# Designing a minibinder against a DUF3293 protein

This site asks a binder to handle charged and nonpolar surfaces side by side. The target, a DUF3293 domain-containing protein from Acetobacteraceae, presents an arginine-rich helix beside loops that mix tryptophan, proline and leucine with an aspartate and exposed backbone. Covering the nonpolar parts also strips water from polar groups, which then need new partners.

Every structure and binding outcome described here is a computational prediction, not a measurement.

Target sequence: MRKLRPGRGADAGVRERAGVTRFVATRSLRAAYEATAYVVFLRGRERVLRIGARPPALPWGVHRQAAFITAWNPFGRLRPARINDRAHRRLAADLRKAGLRSFPAEGRGDAGDWPPERSLLVFGCGGKAAAAWGRRLRQNAILWIVRERPVRLVALR

Starting binder, 88 residues in four helices: EPSDEEDERALRRFQRRLRRIARRFRRALQRARRRGRRGVSDEEFDDFMRRLRRLMTRYYPNYGEELYQRLRRALRRGSQGFLERVLN

Co-folded model of the target and the binder:
Amino acid sequence: MRKLRPGRGADAGVRERAGVTRFVATRSLRAAYEATAYVVFLRGRERVLRIGARPPALPWGVHRQAAFITAWNPFGRLRPARINDRAHRRLAADLRKAGLRSFPAEGRGDAGDWPPERSLLVFGCGGKAAAAWGRRLRQNAILWIVRERPVRLVALR
Amino acid sequence: EPSDEEDERALRRFQRRLRRIARRFRRALQRARRRGRRGVSDEEFDDFMRRLRRLMTRYYPNYGEELYQRLRRALRRGSQGFLERVLN
Repeated sequence: MRKLRPGRGADAGVRERAGVTRFVATRSLRAAYEATAYVVFLRGRERVLRIGARPPALPWGVHRQAAFITAWNPFGRLRPARINDRAHRRLAADLRKAGLRSFPAEGRGDAGDWPPERSLLVFGCGGKAAAAWGRRLRQNAILWIVRERPVRLVALR
Repeated sequence: EPSDEEDERALRRFQRRLRRIARRFRRALQRARRRGRRGVSDEEFDDFMRRLRRLMTRYYPNYGEELYQRLRRALRRGSQGFLERVLN
């Protein structure tokens, strides 16, 4: 199994002018995911999830668990936007067929060096179900959210 | 709507072209390092960004200009995630 290569962050503070050579360094998989804003769109408002932080107010209803999942860029390999969007629409349709309520969402890397990835926040999805969706979508990880508890990263590879 | 086969061919073409552009740039970085330079010349960087922009604009029309500018700024600041993710 090939390990996911995480994105890289820049050091805080001063950087000298240079090409990109000095910035080719490996970050841990967790550090890359922690450097991402997981944004949920709720009727004109954005709510931001961060790994290791308690979730913001979300429309839980009767549910206590949720998953943040994407169909974009399986195994971290960039795909044309048209292909990614078709996969996203299929995911949304599959979730509706499964009776799972979802909200539009987006993963935004802090470094800004990767296209934002369309995603869905899915309510009523326990940890095992979230992992199953992520594996079916050939994702390296998903987020599992339990009401009032810190957001968790669940690695799938 | 394109068939699964048409999409698979388009995906392979996109990924092959993207990787070729990225490998060319990584080789330029490696040459610069071997020569004791801090990075590639402005001309080499601009050539890479122009090639990348041409490819990405075709495949990300709704995000082409915004993605290009964000990526250009990130790469100029020394963000390392894009090249690593594309090539590994």

Each variant is made from the parent sequence, the best design so far, and compared with it. Mutations are carried forward only when a variant is said to become the new parent.

## The N-terminus and the target's loops

E1L replaces the binder's first residue, which forms a salt bridge with target Arg86. The prediction is that E1L leaves binding essentially unchanged. The leucine finds no steady partner. Elsewhere, binder Leu71 gains a backbone hydrogen bond with target Gly112, and binder Arg85 loses its salt bridge to target Asp113. The terminal charge seems dispensable, perhaps because binder Asp7 pairs with the same arginine.

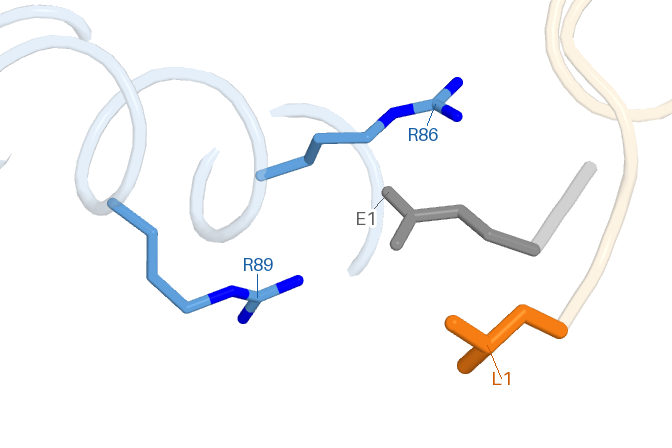
E1L beside target Arg86 and Arg89, with the old side chain in gray, the new one in orange and target residues in blue. Dashes in these pictures mark polar contacts in a single prediction; some don't hold up in repeat predictions, and the text doesn't count them.

F14I + L18F + S79E alters the binder in two regions. On helix 1, Phe14 rests against target Leu78, Arg79 and Pro80, and Leu18 meets target Leu78, while the binder's loop residue Ser79 hydrogen-bonds to target Asp113. The predicted hold on the target is far looser. No reliable bound arrangement emerges, so there are no new contacts to read. Reshaping neighboring nonpolar side chains may spoil the fit, and the glutamate may repel target Asp113, but these effects cannot be separated.

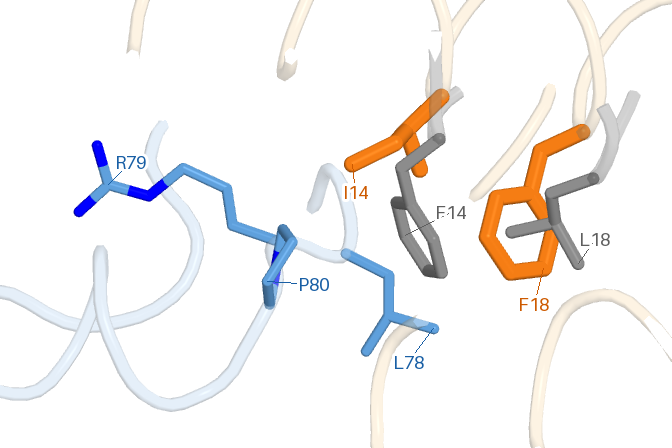
F14I and L18F with target Leu78, Arg79 and Pro80.

In D42Q + Y60A + G78M, binder Asp42 starts with no lasting contact, and binder Gly78 only grazes target Phe23. Binder Tyr60, in the loop after helix 2, lies among target Trp72, Arg79, Pro80, Ala81 and Pro115 and hydrogen-bonds to the backbone of that arginine. The computed effect is strongly unfavorable for binding. The binder can no longer be placed with confidence. Loss of the tyrosine is the likeliest cause, since alanine supplies neither ring nor hydroxyl, although it is not tested alone.

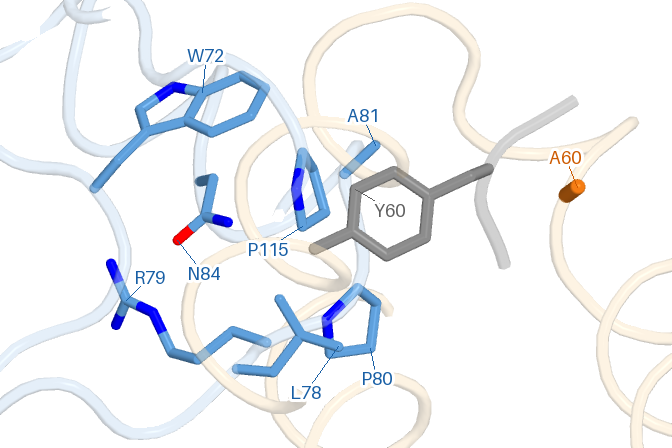
Y60A laid onto the parent's pose, among target Trp72, Arg79, Pro80, Ala81 and Pro115.

S79N changes only the binder serine that hydrogen-bonds to target Asp113. For this variant, the predicted affinity improves, and it becomes the parent sequence. The asparagine has no steady target contact. The binder shifts, bringing its Leu67 against target Asp113 and breaking the salt bridge between its Arg85 and that aspartate. The benefit may come from this repositioning, though the contacts do not clearly explain it.

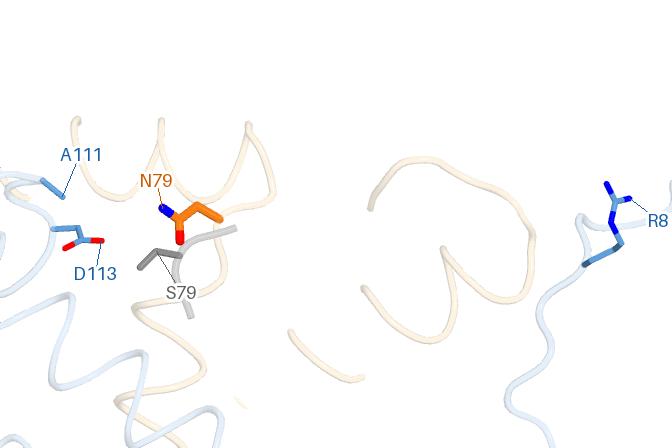
S79N with target Arg8, Ala111 and Asp113.

## Around target Arg79 and Pro80

Y60I + R85M + N88Y replaces binder Tyr60, which in this parent also hydrogen-bonds to target Asn84. Binder Arg85, on helix 4, lies against target Trp114, and binder Asn88 brushes target Arg77. These mutations are expected to weaken binding greatly. In a shifted pose, the isoleucine meets target Leu78, Arg79 and Pro80 but lacks the tyrosine's hydrogen bonds and its reach to target Trp72 and Pro115. The methionine contacts target Leu29, Tyr33, Gly76 and Trp114, and the new tyrosine contacts target Phe23, Asn140 and Arg157. Extra packing at the edge apparently cannot make up for losses at the center.

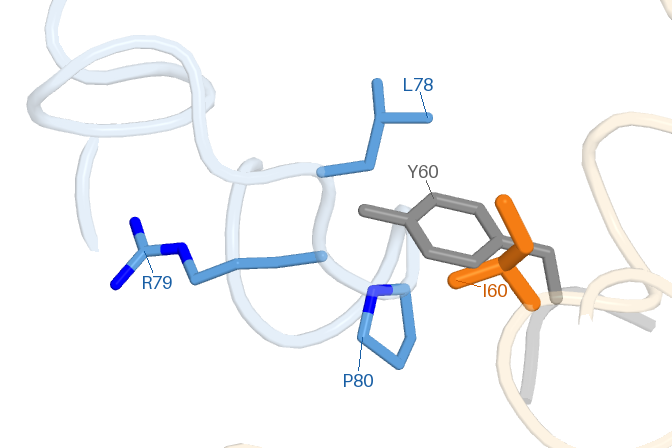
Y60I with target Leu78, Arg79 and Pro80, the parent laid onto the new pose.

F14Y + Y59T + Y60T changes the binder's aromatic residues around target Pro80. Of these, Tyr59 ends helix 2 and also shares a backbone hydrogen bond with target Ala81. The modelled hold is much looser, and no dependable pose is found. Short, branched threonines probably cannot cover the proline as rings do, and the added hydroxyl at binder position 14 may carry its own cost.

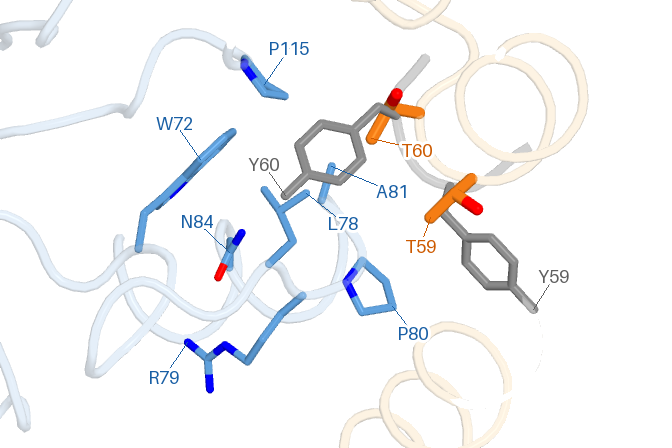
Y60T and Y59T laid onto the parent's pose, near target Trp72, Pro80, Ala81, Asn84 and Pro115.

L11K + Q15H + R85K replaces a leucine lying along target Arg79, a glutamine that hydrogen-bonds to the backbone of target Leu78, and the arginine on target Trp114. The predicted effect on binding is highly unfavorable. The binder shifts and its Leu67 leaves target Asp113. Binder Lys11 touches target Arg79 and Pro80, and binder Lys85 stays on target Trp114, but the histidine has no steady partner. The lost hydrogen bond and a positive charge beside target Arg79 are both plausible causes.

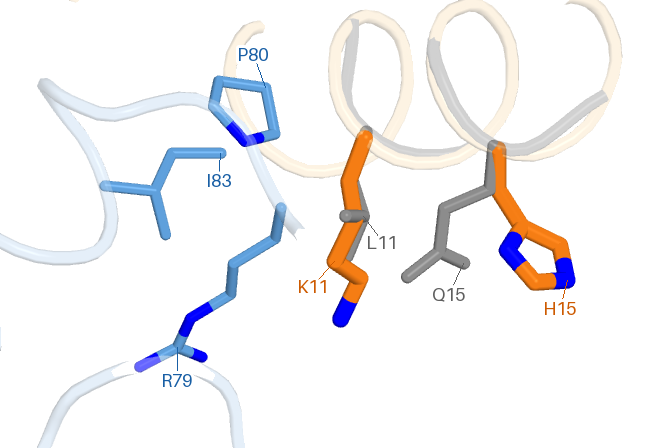
L11K and Q15H with target Arg79, Pro80 and Ile83, the parent laid onto the new pose.

## The arginine-rich helix and adjoining loops

D7F replaces the helix 1 aspartate that forms salt bridges with target Arg82 and Arg86 and touches target Ile83. For this variant, the computed affinity declines sharply. The phenylalanine reaches the same residues but cannot pair with their charges. As the binder shifts, its Leu11 gains target Ile83 and its Leu29 and Arg33 gain target Phe23, while its Leu67 loses target Asp113. Because this mutation stands alone, it is good evidence that the position needs charge pairing more than nonpolar bulk.

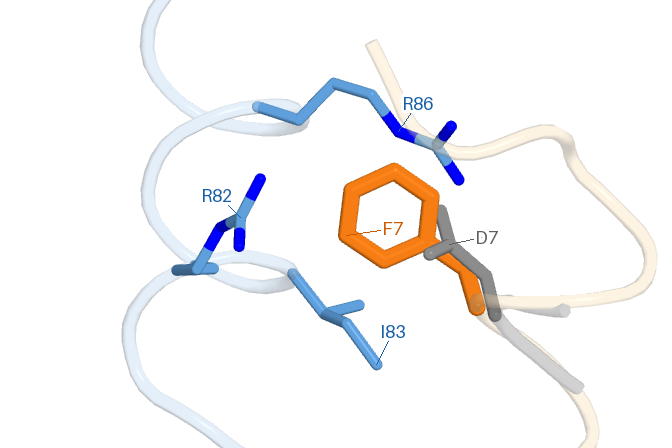
D7F with target Arg82, Ile83 and Arg86, the parent laid onto the new pose.

Y60W + R70M + L71M enlarges the binder's central ring and changes helix 3. There, binder Arg70 hydrogen-bonds to the backbone of target Asp110 and touches target Gly112, while binder Leu71 rests on target Asp113. The prediction is that binding weakens substantially. The tryptophan keeps the hydrogen bond to target Arg79 but loses target Pro80 and Asn84. Binder Met70 spreads over target Gly112, Trp114, Pro115 and Pro116 without the arginine's hydrogen bond, and binder Met71 only skims target Gly112. The pose shifts and gains hydrogen bonds to target Ala111 and Thr26. The larger ring may fit poorly, but the helix 3 losses could matter as much.

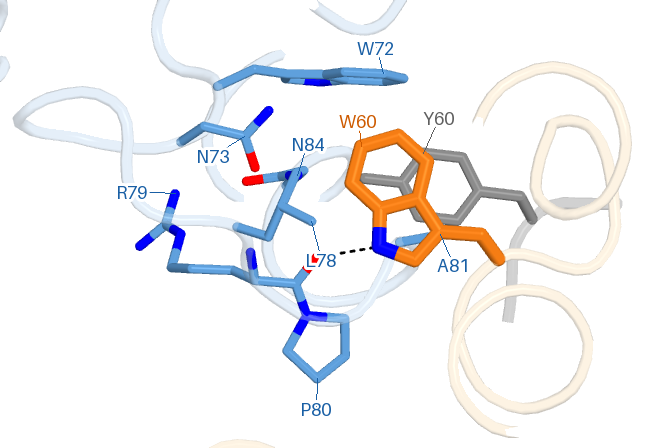
Y60W among target Trp72, Leu78, Arg79, Pro80, Ala81 and Asn84.

L11E + R26Y + L29F changes the leucine on target Arg79 and two helix 1 residues with no steady contact. The predicted hold is neither appreciably tighter nor looser. The glutamate still lies along target Arg79, both new rings meet target Phe23, and binder Phe29 also reaches target Thr21 and Arg22. A shift pairs binder Glu1 with target Arg89 but takes binder Leu67 off target Asp113. An acid seems tolerable beside target Arg79, and the gains and losses may cancel.

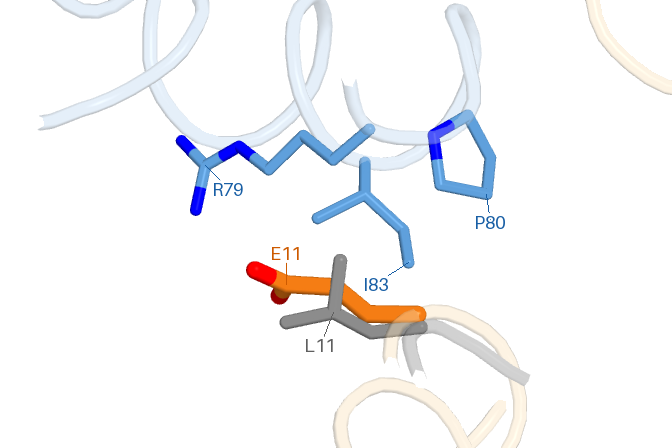
L11E with target Arg79, Pro80 and Ile83, the parent laid onto the new pose.

D4I + L11H + Y59L replaces an aspartate paired with target Arg86, the leucine on target Arg79 and the tyrosine on target Pro80. The modelled effect is very unfavorable for binding. The isoleucine hardly reaches its arginine, whereas the histidine and the new leucine keep their predecessors' contacts, including the backbone bond to target Ala81. However, the pose shifts and binder Tyr60 loses its packing against target Arg79 and Pro80. That indirect disturbance may explain more than the missing salt bridge does.

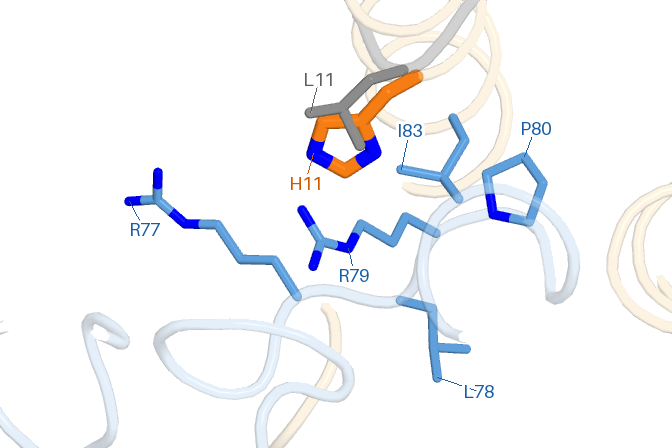
L11H with target Arg77, Leu78, Arg79, Pro80 and Ile83, the parent laid onto the new pose.

## The flanks of the interface

E84D shortens a helix 4 glutamate that only brushes target Val24. For this variant, the predicted affinity holds about steady. The aspartate makes no lasting contact, suggesting that the original touch contributes little.

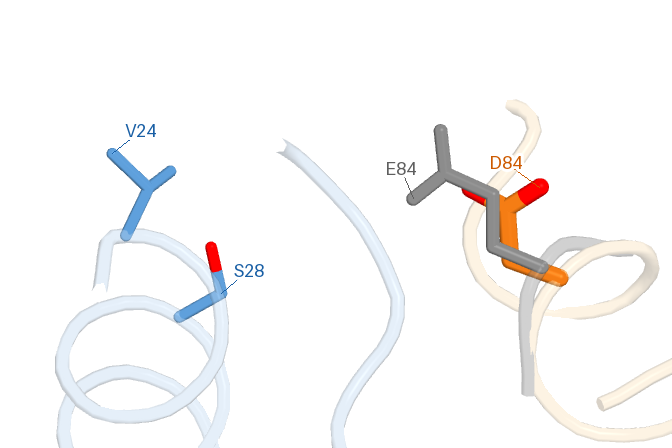
E84D with target Val24 and Ser28.

D4E lengthens the binder aspartate at position 4, which pairs with target Arg86. It is expected to leave binding about unchanged. The pose shifts, and the glutamate makes only glancing contact with target Arg86 and Arg90. This salt bridge appears expendable, at least while a negative charge remains nearby.

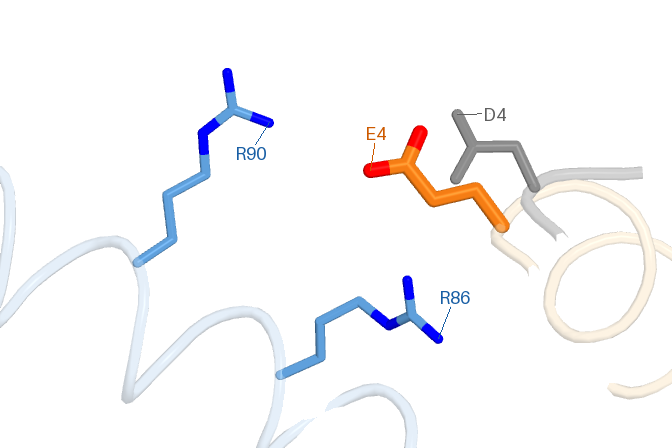
D4E with target Arg86 and Arg90, the parent laid onto the new pose.

F14Y + L67E + R85Q changes the phenylalanine on target Leu78, Arg79 and Pro80, the helix 3 leucine on target Asp113, Trp114 and Pro115, and the arginine on target Trp114. The computed hold is far looser. In the shifted complex, the tyrosine keeps the phenylalanine's contacts, and the glutamine stays on target Trp114 while hydrogen-bonding to the backbone of target Gly76. The glutamate merely grazes target Gly112. Trading nonpolar packing for an acid near target Asp113 is a likely cost, though the other mutations may contribute.

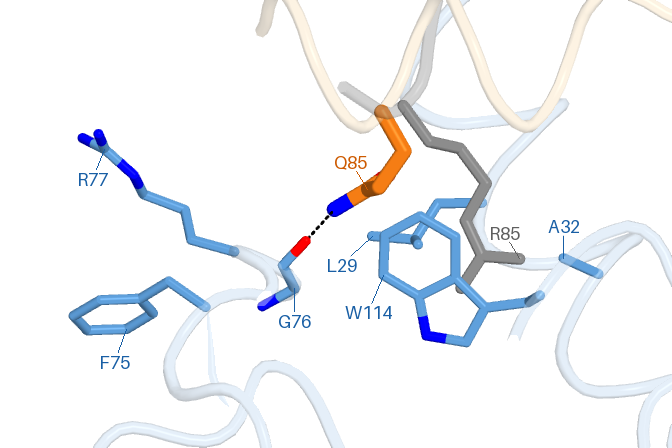
R85Q with target Leu29, Phe75, Gly76, Arg77 and Trp114.

## Beside target Arg82

A10E + F25Y + Y68A replaces a helix 1 alanine at the fringe of target Pro80 and Arg82, along with residues on helices 1 and 3 that have no steady target contact. The predicted effect is favorable for binding, and this variant becomes the parent sequence. The pose shifts and the glutamate forms a salt bridge with target Arg82, while binder Tyr25 and Ala68 remain without steady partners. The new charge pair is the simplest explanation, but the other mutations could act through the binder's own packing.

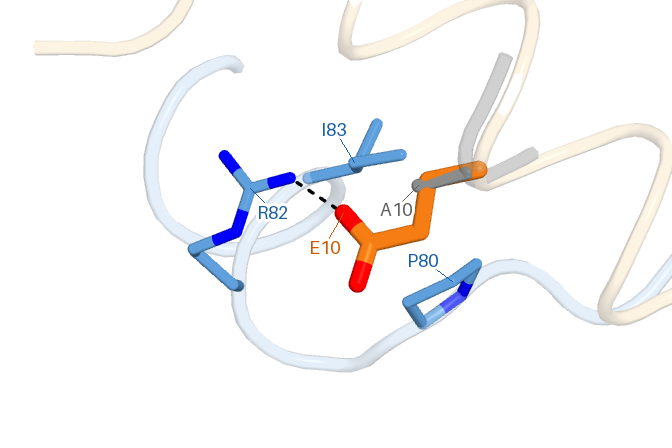
A10E with target Pro80, Arg82 and Ile83.

E10K + Y59V + L67E replaces that glutamate on target Arg82, the tyrosine on target Pro80 and the leucine on target Asp113, Trp114 and Pro115. For this variant, the predicted affinity declines. The lysine puts a positive charge close to target Arg82, and binder Glu67 again only grazes target Gly112. The valine keeps the proline contact and the backbone bond to target Ala81, while binder Phe82 trades target Leu78 for Asp113. Charge repulsion and lost leucine packing are the likeliest reasons.

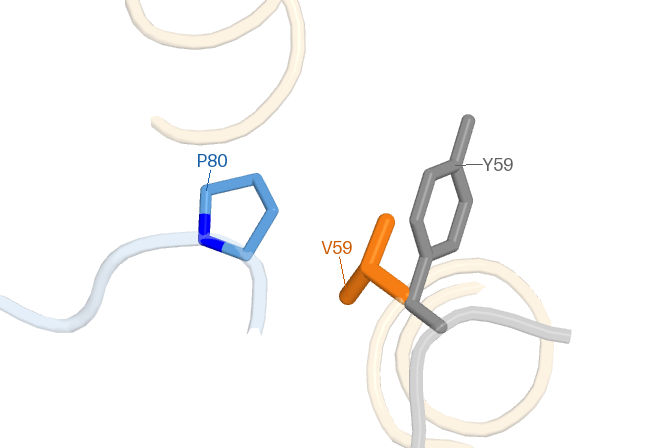
Y59V with target Pro80.

## The whole interface

The best design carries S79N + A10E + F25Y + Y68A. It is predicted to bind far better than the starting binder, with a confidently modelled interface.

Final sequence: EPSDEEDERELRRFQRRLRRIARRYRRALQRARRRGRRGVSDEEFDDFMRRLRRLMTRYYPNYGEELAQRLRRALRRGNQGFLERVLN

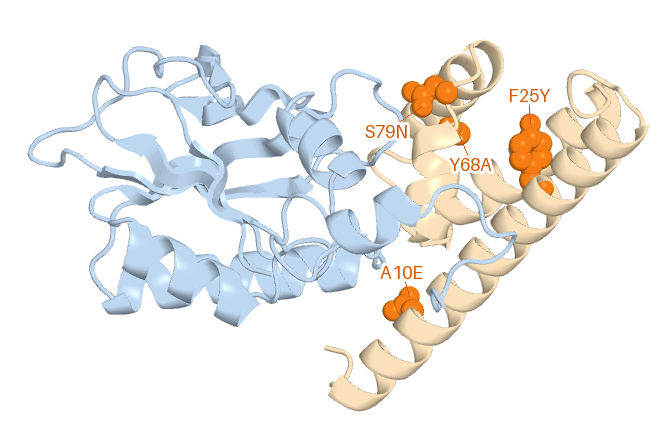
The final complex, with the target in pale blue, the binder in pale orange and side chains that differ from the start as orange spheres.

The predictions favor acidic side chains facing target Arg82 and Arg86. Binder Asp7 has the clearest support, and Glu10 is supported by variants with several mutations. The binder's outer salt bridges, from Glu1 and Asp4, appear less important.

At the center, they favor tyrosine at binder position 60, where it combines ring packing with hydrogen bonds to target Arg79 and Asn84. Every variant replacing it, even with tryptophan, is predicted to bind far worse, although each carries other mutations. Around it, the favored binder covers target Leu78 through Pro80 with nonpolar or aromatic side chains (its Phe14, Leu18 and Tyr59) and keeps its Gln15 as a hydrogen-bond partner for the target backbone. Over target Asp113 through Pro115, it keeps the nonpolar binder residues Leu67, Leu71 and Phe82. Asparagine is preferred to serine at binder position 79, despite making no steady contact.

The predictions argue against positive charges beside the target's arginines, an acid at binder position 67, and nonpolar bulk in place of binder Asp7. Added packing around target Phe23 brings no net predicted gain in these variants, so preserving the central fit and matching charges come first.